Scientist: The target is 3-hydroxybutyryl-CoA dehydratase from Bacteroidota, and the site is a patch made largely of loops, with some helix and strand. The binder is a helical miniprotein of 65 residues.

Target sequence: MEFINLKTPLNTNDFEVGQKFLFGPISLSEQEIIEFAKINDPLPFHIDTNVAQKSVFKSLVASGSQLFTVFYKNQVIPIIGHTIIAGLEINNWKFLLPVFPNQPYIPSLTITYIKFNTIKKHAAVKWFYEFKSAKYELVQSLEITSLHKIS

Starting binder: SKGDIAKQKRKLAKSYAKAIKQLLKDGLNDDAVTVTEVVIEYGLYDIVIPFLSDDERKRIEKLLQ

Backbone model:
């Protein structure tokens, strides 16, 4: 397993296909889940713990996008945000297992594709996101393609 | 810089220690072992240990046997 020591911040010329980065685990409190959902995704099983306990989830569950949003803001942007020109696309967002309150979820990020343009001094980079439970089971995955400036 | 890398490793280790502490507190010992094994695989264990209490460290060490 190729495992990348965190270099922070990273530069676009240092990106290589197959690089994998381990990040710190993320845990969402019940209150964080409820507040996010009230604004962004006001379904009853994300807001009302009594309704959620009677749902198929049998517990409060986070909105699908919350885990990625928290991860991207707190852990991805500080490392690579200074290189980003624009987001290009998001693909294949899979919601495989629910995200429960007060449980750690382990994020990782893999570079799966790079197209450098040395004349225009940018690169299109595809980032593969994975989130695993404490049992190390895949909970979510998605692909984001972004345009990065070269120094 | 090398100083920035060391700070980021310490922050990463502290976040994993927090996860392990919470799993132990919740009685989820198998999950705590699994997360600890991830920490060991990635070479962070020596940096994580100082963030654990003596009791927590002893519990993890016993469970890893």
């Amino acid at each position: 397993m190729e495992f990348i020591n965190l270099k922070t911040p990273l530069n676009t010329n240092d990106f290589e296909v197959g690089q994998k980065f381990l990040f710190g685990p993320i845990s969402l409190s019940e209150q964080e889940i409820i507040e996010f959902a009230k604004i962004n995704d006001p379904l009853p099983f994300h807001i009302d713990t009594n309704v959620a306990q009677k749902s198929v989830f049998k517990s409060l569950v986070a909105s699908g996008s919350q885990l990625f949003t928290v991860f991207y803001k707190n852990q991805v942007i500080p490392i690579i945000g200074h290189t980003i020109i624009a987001g290009l696309e998001i693909n294949n967002w899979k919601f495989l297992l629910p995200v429960f309150p007060n449980q750690p979820y382990i994020p990782s990020l893999t570079i799966t594709y790079i197209k450098f343009n040395t004349i225009k001094k940018h690169a299109a980079v595809k980032w593969f996101y994975e989130f695993k439970s404490a049992k190390y089971e895949l909970v979510q995955s998605l692909e984001i393609t972004s345009l990065h400036k070269i120094s | 810089s090398k100083g920035d890398i060391a700070k980021q490793k310490r922050k990463l280790a502290k976040s994993y220690a927090k996860a392990i502490k919470q799993l132990l507190k919740d009685g989820l010992n198998d999950d705590a072992v699994t997360v600890t094994e991830v920490v060991i695989e990635y070479g962070l264990y020596d940096i994580v240990i100082p963030f654990l209490s003596d009791d927590e460290r002893k519990r993890i060490e016993k469970l890893l046997q």

How do the two meet?

Colleague: The binder's first helix lies against target F23, P25, P104 and I106. Its second covers target A134, K135 and Y136 and reaches M1, F3 and L22. All structures and shifts in binding here are computed, not measured.

Scientist: Binder Y16, in the first helix, hydrogen-bonds to the backbone of target F23 and rests against P25 and I106. Tell me if Y16V compromises binding.

Colleague: Yes, predicted binding is severely compromised, and the mutant has no reliable bound position. Valine is short and has no hydroxyl, so it probably gives up both the hydrogen bond and the ring's packing. Y16 stays.

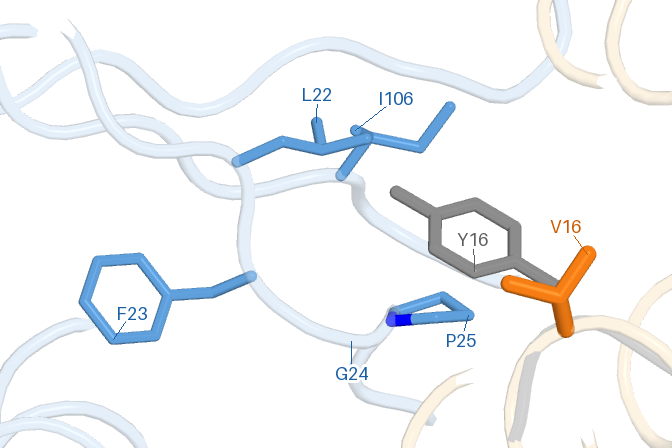
Y16V laid onto the earlier design's pose, with the old side chain gray, the new one orange, and target L22, F23, G24, P25 and I106 blue. Throughout, dashed lines are the polar contacts of just the one model drawn; the discussion ignores those that don't recur across predictions.

Scientist: Binder L28, in a loop, grazes target Q103. Binder Y42, in the second helix, contacts target F3 and L22 and hydrogen-bonds to Y136. Assess whether L28Q/Y42W damages binding.

Colleague: It doesn't; predicted binding improves, and both changes carry forward. Q28 hydrogen-bonds to target Q103, while W42 gives up the tyrosine's bond and spreads over target F3, I4, K20, F21 and L22. Binder K9 also meets target N5. The polar pairing, the larger ring or both could be responsible.

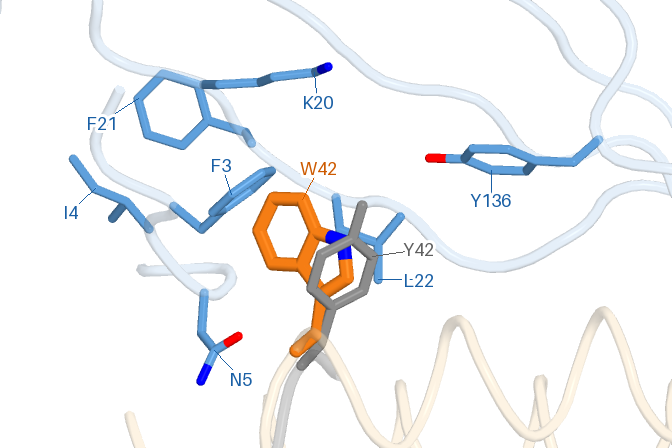
Y42W with target F3, I4, N5, K20, F21, L22 and Y136.

Scientist: Binder L12, in the first helix, sits against target F23, and binder Q28 has that bond to target Q103. Rank L12V/Q28I against the best design so far.

Colleague: The best design so far is predicted to bind far more strongly, and stays. V12 only brushes target L6, F23 and G24, and I28 finds no lasting partner. Binder S15 gains target P25, but binder A19 loses it, and binder L23 loses target A134. Thinner packing and the missing hydrogen bond are both plausible causes.

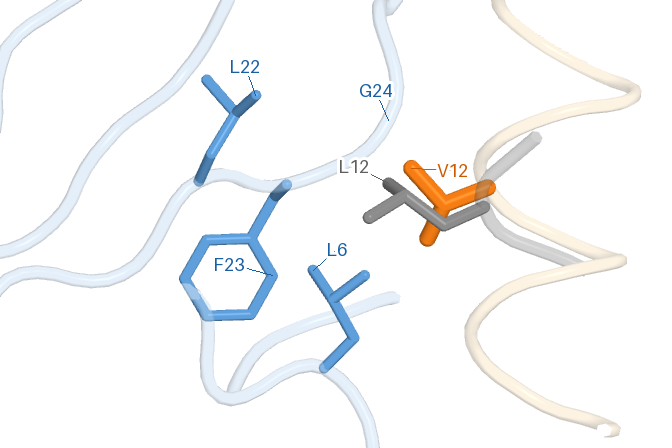
L12V with target L6, L22, F23 and G24.

Scientist: Binder L23, in the first helix, nestles against target P104 and A134. Does L23Y compromise binding?

Colleague: Yes, the prediction is far weaker, so L23 stays. No dependable bound arrangement emerges. Tyrosine's long, rigid ring and polar tip may not fit the nonpolar space that leucine occupies.

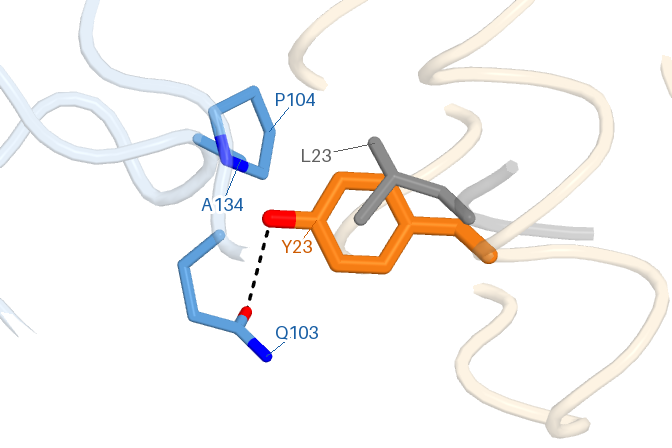
L23Y with target Q103, P104 and A134.

Scientist: Back to binder L12, on target F23. Assess whether L12I damages binding.

Colleague: It doesn't; computed binding is about the same, and the change isn't adopted. I12 touches target L6 instead, and binder S15 picks up target P25. The two side chains are equal in size, so this may just trade one nonpolar contact for another.

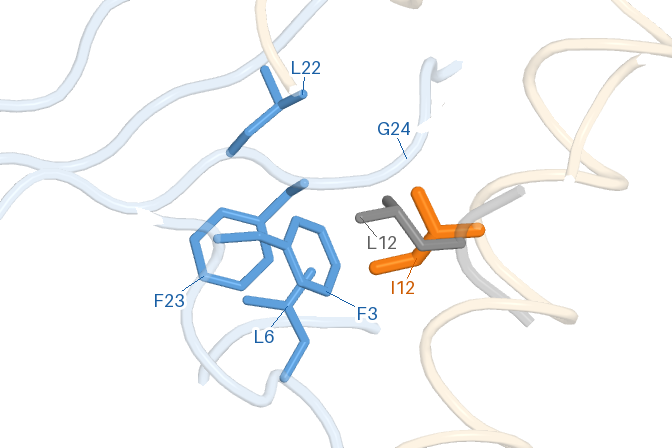
L12I with target F3, L6, L22, F23 and G24.

Scientist: Binder Y16 now lies against target L22, G24, P25 and I106, still bonded to the F23 backbone. Which binds more strongly, Y16E or the best design so far?

Colleague: The best design so far, by a wide predicted margin, so Y16 remains. The mutant can't be placed with confidence. Glutamate can't ordinarily donate a hydrogen bond and brings charge to a mostly nonpolar patch. Like valine, it also lacks the ring, which may be the shared problem.

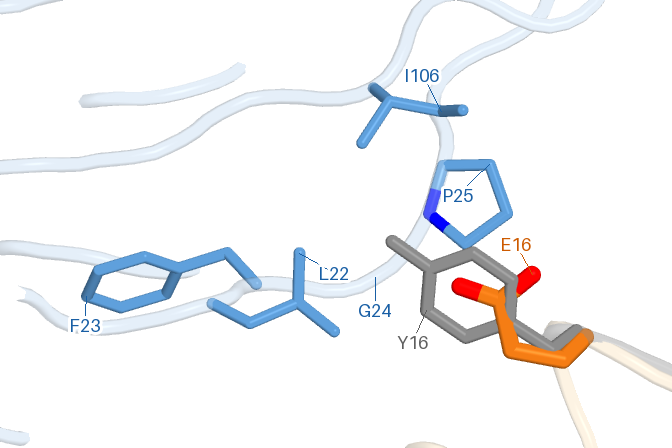
Y16E laid onto the earlier design's pose, with target L22, F23, G24, P25 and I106.

Scientist: Binder D31, in the second helix, touches target A134 and forms a salt bridge with K135. Tell me if D31S compromises binding.

Colleague: It doesn't; it is predicted to strengthen it, and S31 carries forward. Serine keeps target A134 without the salt bridge. Binder T34 gains A134 too, while binder K9 leaves target N5. An exposed salt bridge often barely repays the cost of shedding water, and a small neutral residue may let this helix settle better.

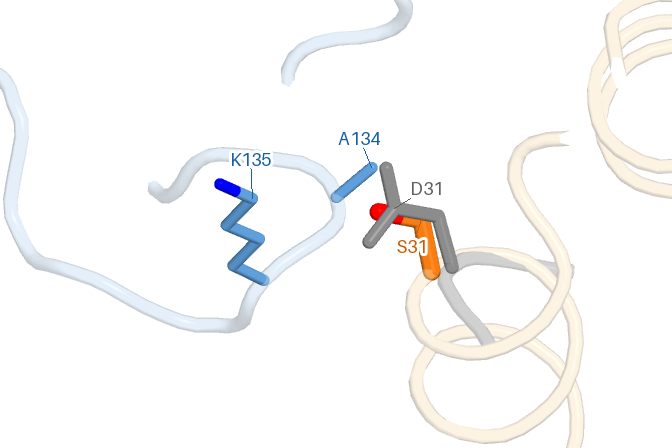
D31S with target A134 and K135.

Scientist: Binder K9, in the first helix, now contacts target F3. Binder T34, in the second, contacts target A134, K135 and Y136. Assess whether K9R/T34I damages binding.

Colleague: It does; modelled binding suffers, and neither change is kept. R9 still touches target F3, while I34 retains target K135 and Y136 but loses A134. Isoleucine may be too bulky for that loop, though the arginine could also be at fault.

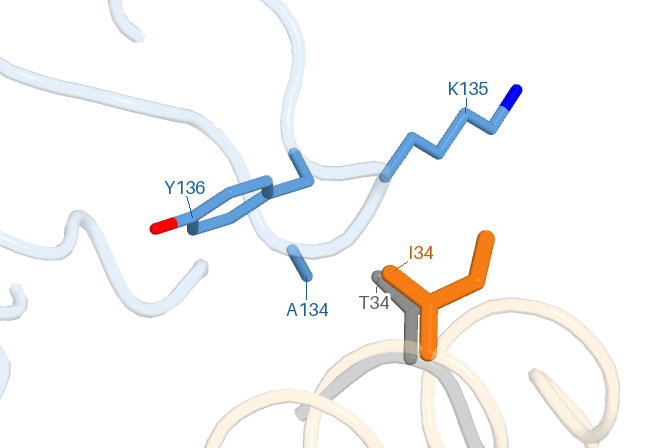
T34I with target A134, K135 and Y136.

Scientist: With S31 in place, binder L12 rests on target F3 and F23. Rank L12I against the best design so far in this setting.

Colleague: The mutant is predicted to be stronger, and I12 carries forward. It contacts target L22 and F23. Binder S15, W42 and L44 gain target P25, I106 and L22, respectively. Binder Y16 loses target L22 and I106, and binder A19 loses target P25. The same change was neutral earlier, so isoleucine's branching probably helps only with the helices seated a particular way.

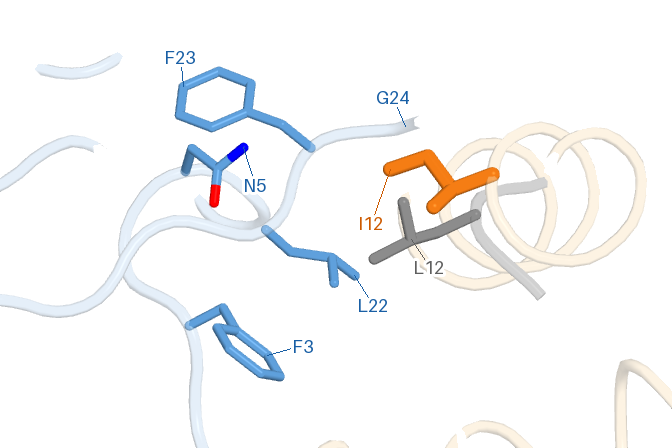
L12I with target F3, N5, L22, F23 and G24.

Scientist: Binder Q8, in the first helix, touches target L6 and hydrogen-bonds to target T8. Tell me if Q8W compromises binding.

Colleague: Yes, predicted binding weakens, so Q8 stays. W8 lies against target L6 and L22, without the bond to T8. Binder I12 gains target G24, and binder I5 loses target L6. The added surface apparently doesn't make up for the polar contact.

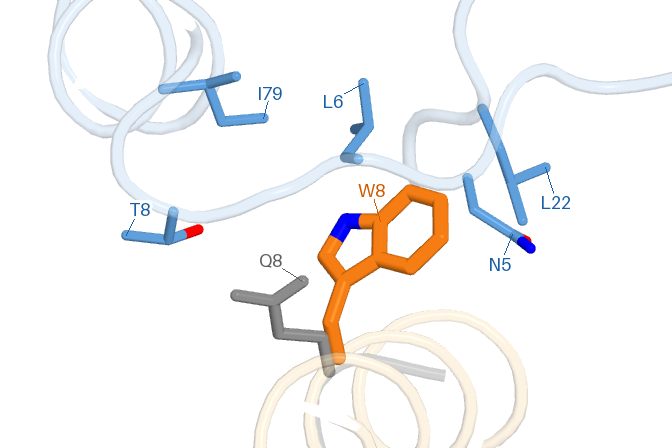
Q8W with target N5, L6, T8, L22 and I79.

Scientist: Take the same glutamine, on target L6 and T8. Does Q8L damage binding?

Colleague: It does; binding is expected to suffer, and Q8 again stays. L8 contacts target L6 and I79. Binder Y16 regains target L22 and I106, binder W42 swaps target I106 for K20, and binder I12 and L44 leave target L22. Both replacements lose the bond to T8, which suggests the amide matters more than extra hydrophobicity.

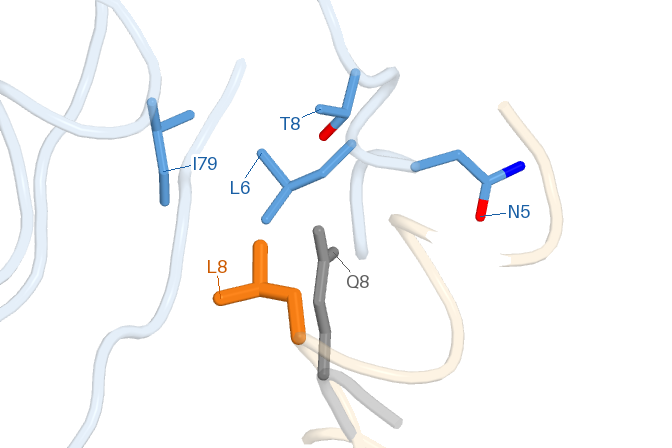
Q8L with target N5, L6, T8 and I79.

Scientist: Binder V38, in the second helix, leans on target Y136. Rank V38Y against the best design so far.

Colleague: The best design so far binds more strongly in the prediction, so V38 remains. Y38 keeps target Y136 and reaches I106, but binder W42 loses I106 and binder Q8 loses its bond to target T8. The ring may compete with the tryptophan for room and nudge the binder aside.

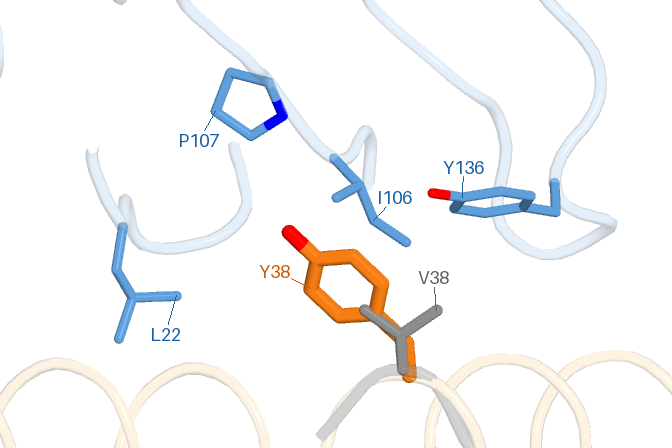
V38Y with target L22, I106, P107 and Y136.

Scientist: Binder E41, in the second helix, only skims target M1. Tell me if E41L compromises binding.

Colleague: Yes, computed binding is weaker, and E41 is kept. L41 makes no consistent contact, and the bond from binder Q8 to target T8 disappears. The local contacts don't explain this result.

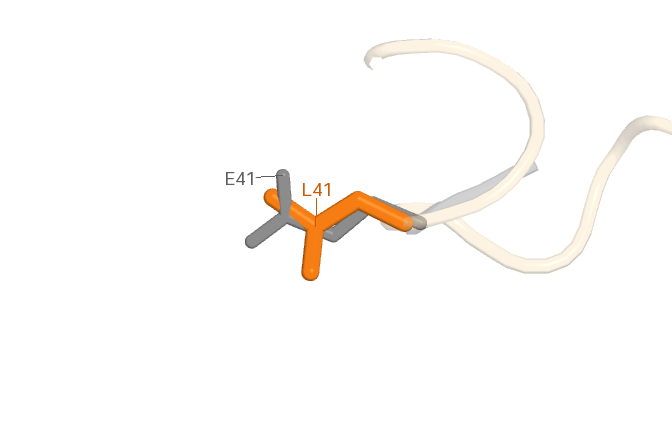
E41L, with no target residue near enough to be drawn.

Scientist: Binder I12 contacts target L22 and F23, and binder T34 contacts target A134 and K135. Assess whether I12A/T34Q damages binding.

Colleague: It does; predicted binding suffers greatly, and neither change is kept. The mutant has no trustworthy placement. Alanine probably leaves a gap in the nonpolar packing, but the longer glutamine could also disturb the fit, and their effects can't be separated.

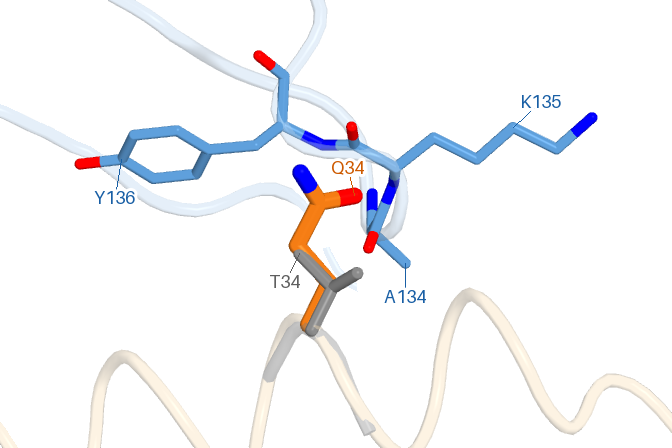
T34Q laid onto the earlier design's pose, with target A134, K135 and Y136.

Scientist: Binder S15, in the first helix, touches target P25. How does S15Y rank against the best design so far?

Colleague: The mutant is predicted to bind far more weakly, so S15 stays. Y15 still touches target P25 but adds no partner, and binder Q8 loses its bond to target T8. A large ring here may prop the helix away from its seat.

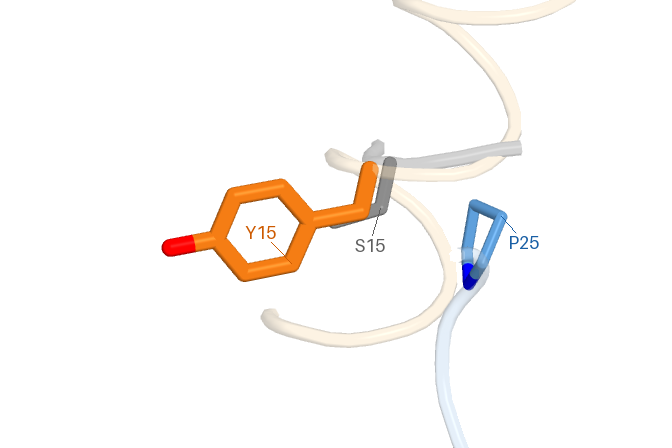
S15Y with target P25.

Scientist: Binder K9 now lies against target L6. Tell me if K9E compromises binding.

Colleague: Yes, modelled binding drops sharply, and K9 remains. E9 touches target F3 instead. Binder I12 loses target L22 and F23, while binder W42 moves from target I106 to K20 and F21. The lysine has no salt bridge to lose, so the charge reversal may act indirectly, by shifting the neighboring packing.

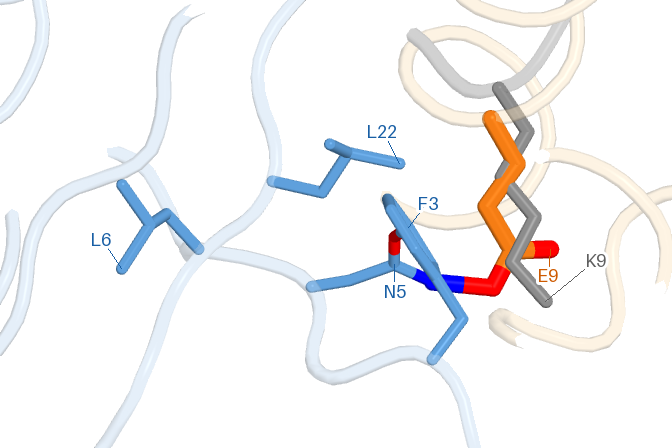
K9E with target F3, N5, L6 and L22.

Scientist: Binder I5, in the first helix, contacts target L6, and binder S31 contacts target A134. Assess whether I5M/S31M damages binding.

Colleague: It does; predicted binding suffers, and both changes are dropped. M5 keeps target L6, and M31 touches target A134 and K135. Binder L23 loses target A134, and binder Q8 its bond to target T8. M31 may crowd the loop, though either flexible methionine could contribute.

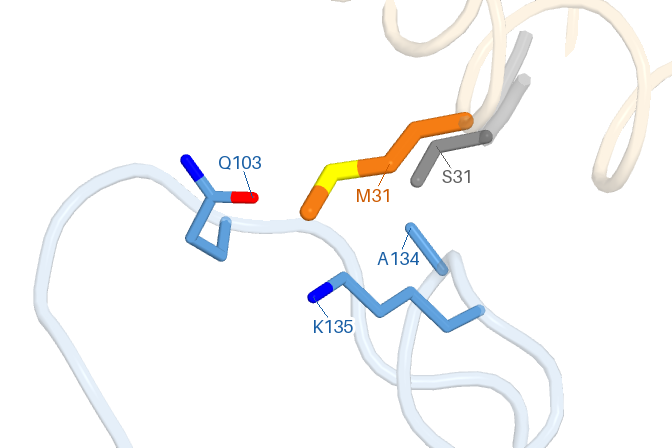
S31M with target Q103, A134 and K135.

Scientist: Which design is best overall?

Colleague: The one carrying L12I/L28Q/D31S/Y42W. It is predicted to bind far better than the start, with a confidently modelled interface.

Its sequence: SKGDIAKQKRKIAKSYAKAIKQLLKDGQNDSAVTVTEVVIEWGLYDIVIPFLSDDERKRIEKLLQ

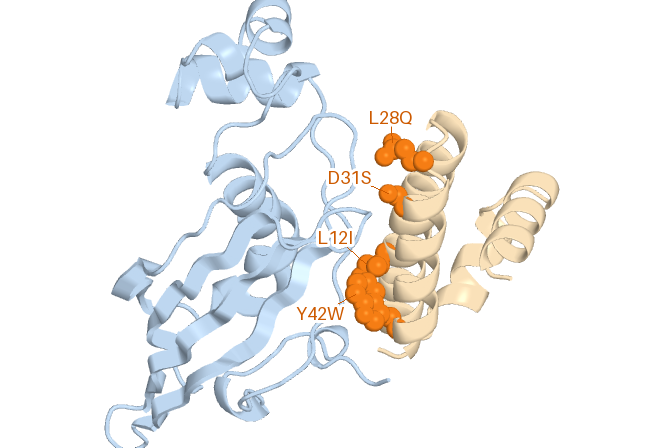
The whole final complex, with the target pale blue, the binder pale orange and the side chains that differ from the start as orange spheres.

Scientist: So what does this target want from a binder?

Colleague: The predictions favor a closely fitted nonpolar center. Binder Y16 supplies a ring over target G24 and P25 and a bond to the F23 backbone. Binder positions 12 and 23 suit medium aliphatic side chains: isoleucine against target L22 and F23, and leucine against target P104 and A134. Tryptophan at binder 42, over target F3, L22 and I106, and glutamine at binder 28, bonded to target Q103, are favored as a pair.

Around that center, they favor binder Q8 bonded to target T8, lysine at 9, glutamate at 41, and compact residues at 15, 31 and 38, perhaps also 34. They argue against removing the ring at 16, placing tyrosine at 15, 23 or 38, reversing the charge at 9, or making 8 or 41 hydrophobic. Shrinking 12 also looks risky, though it appears only alongside other changes.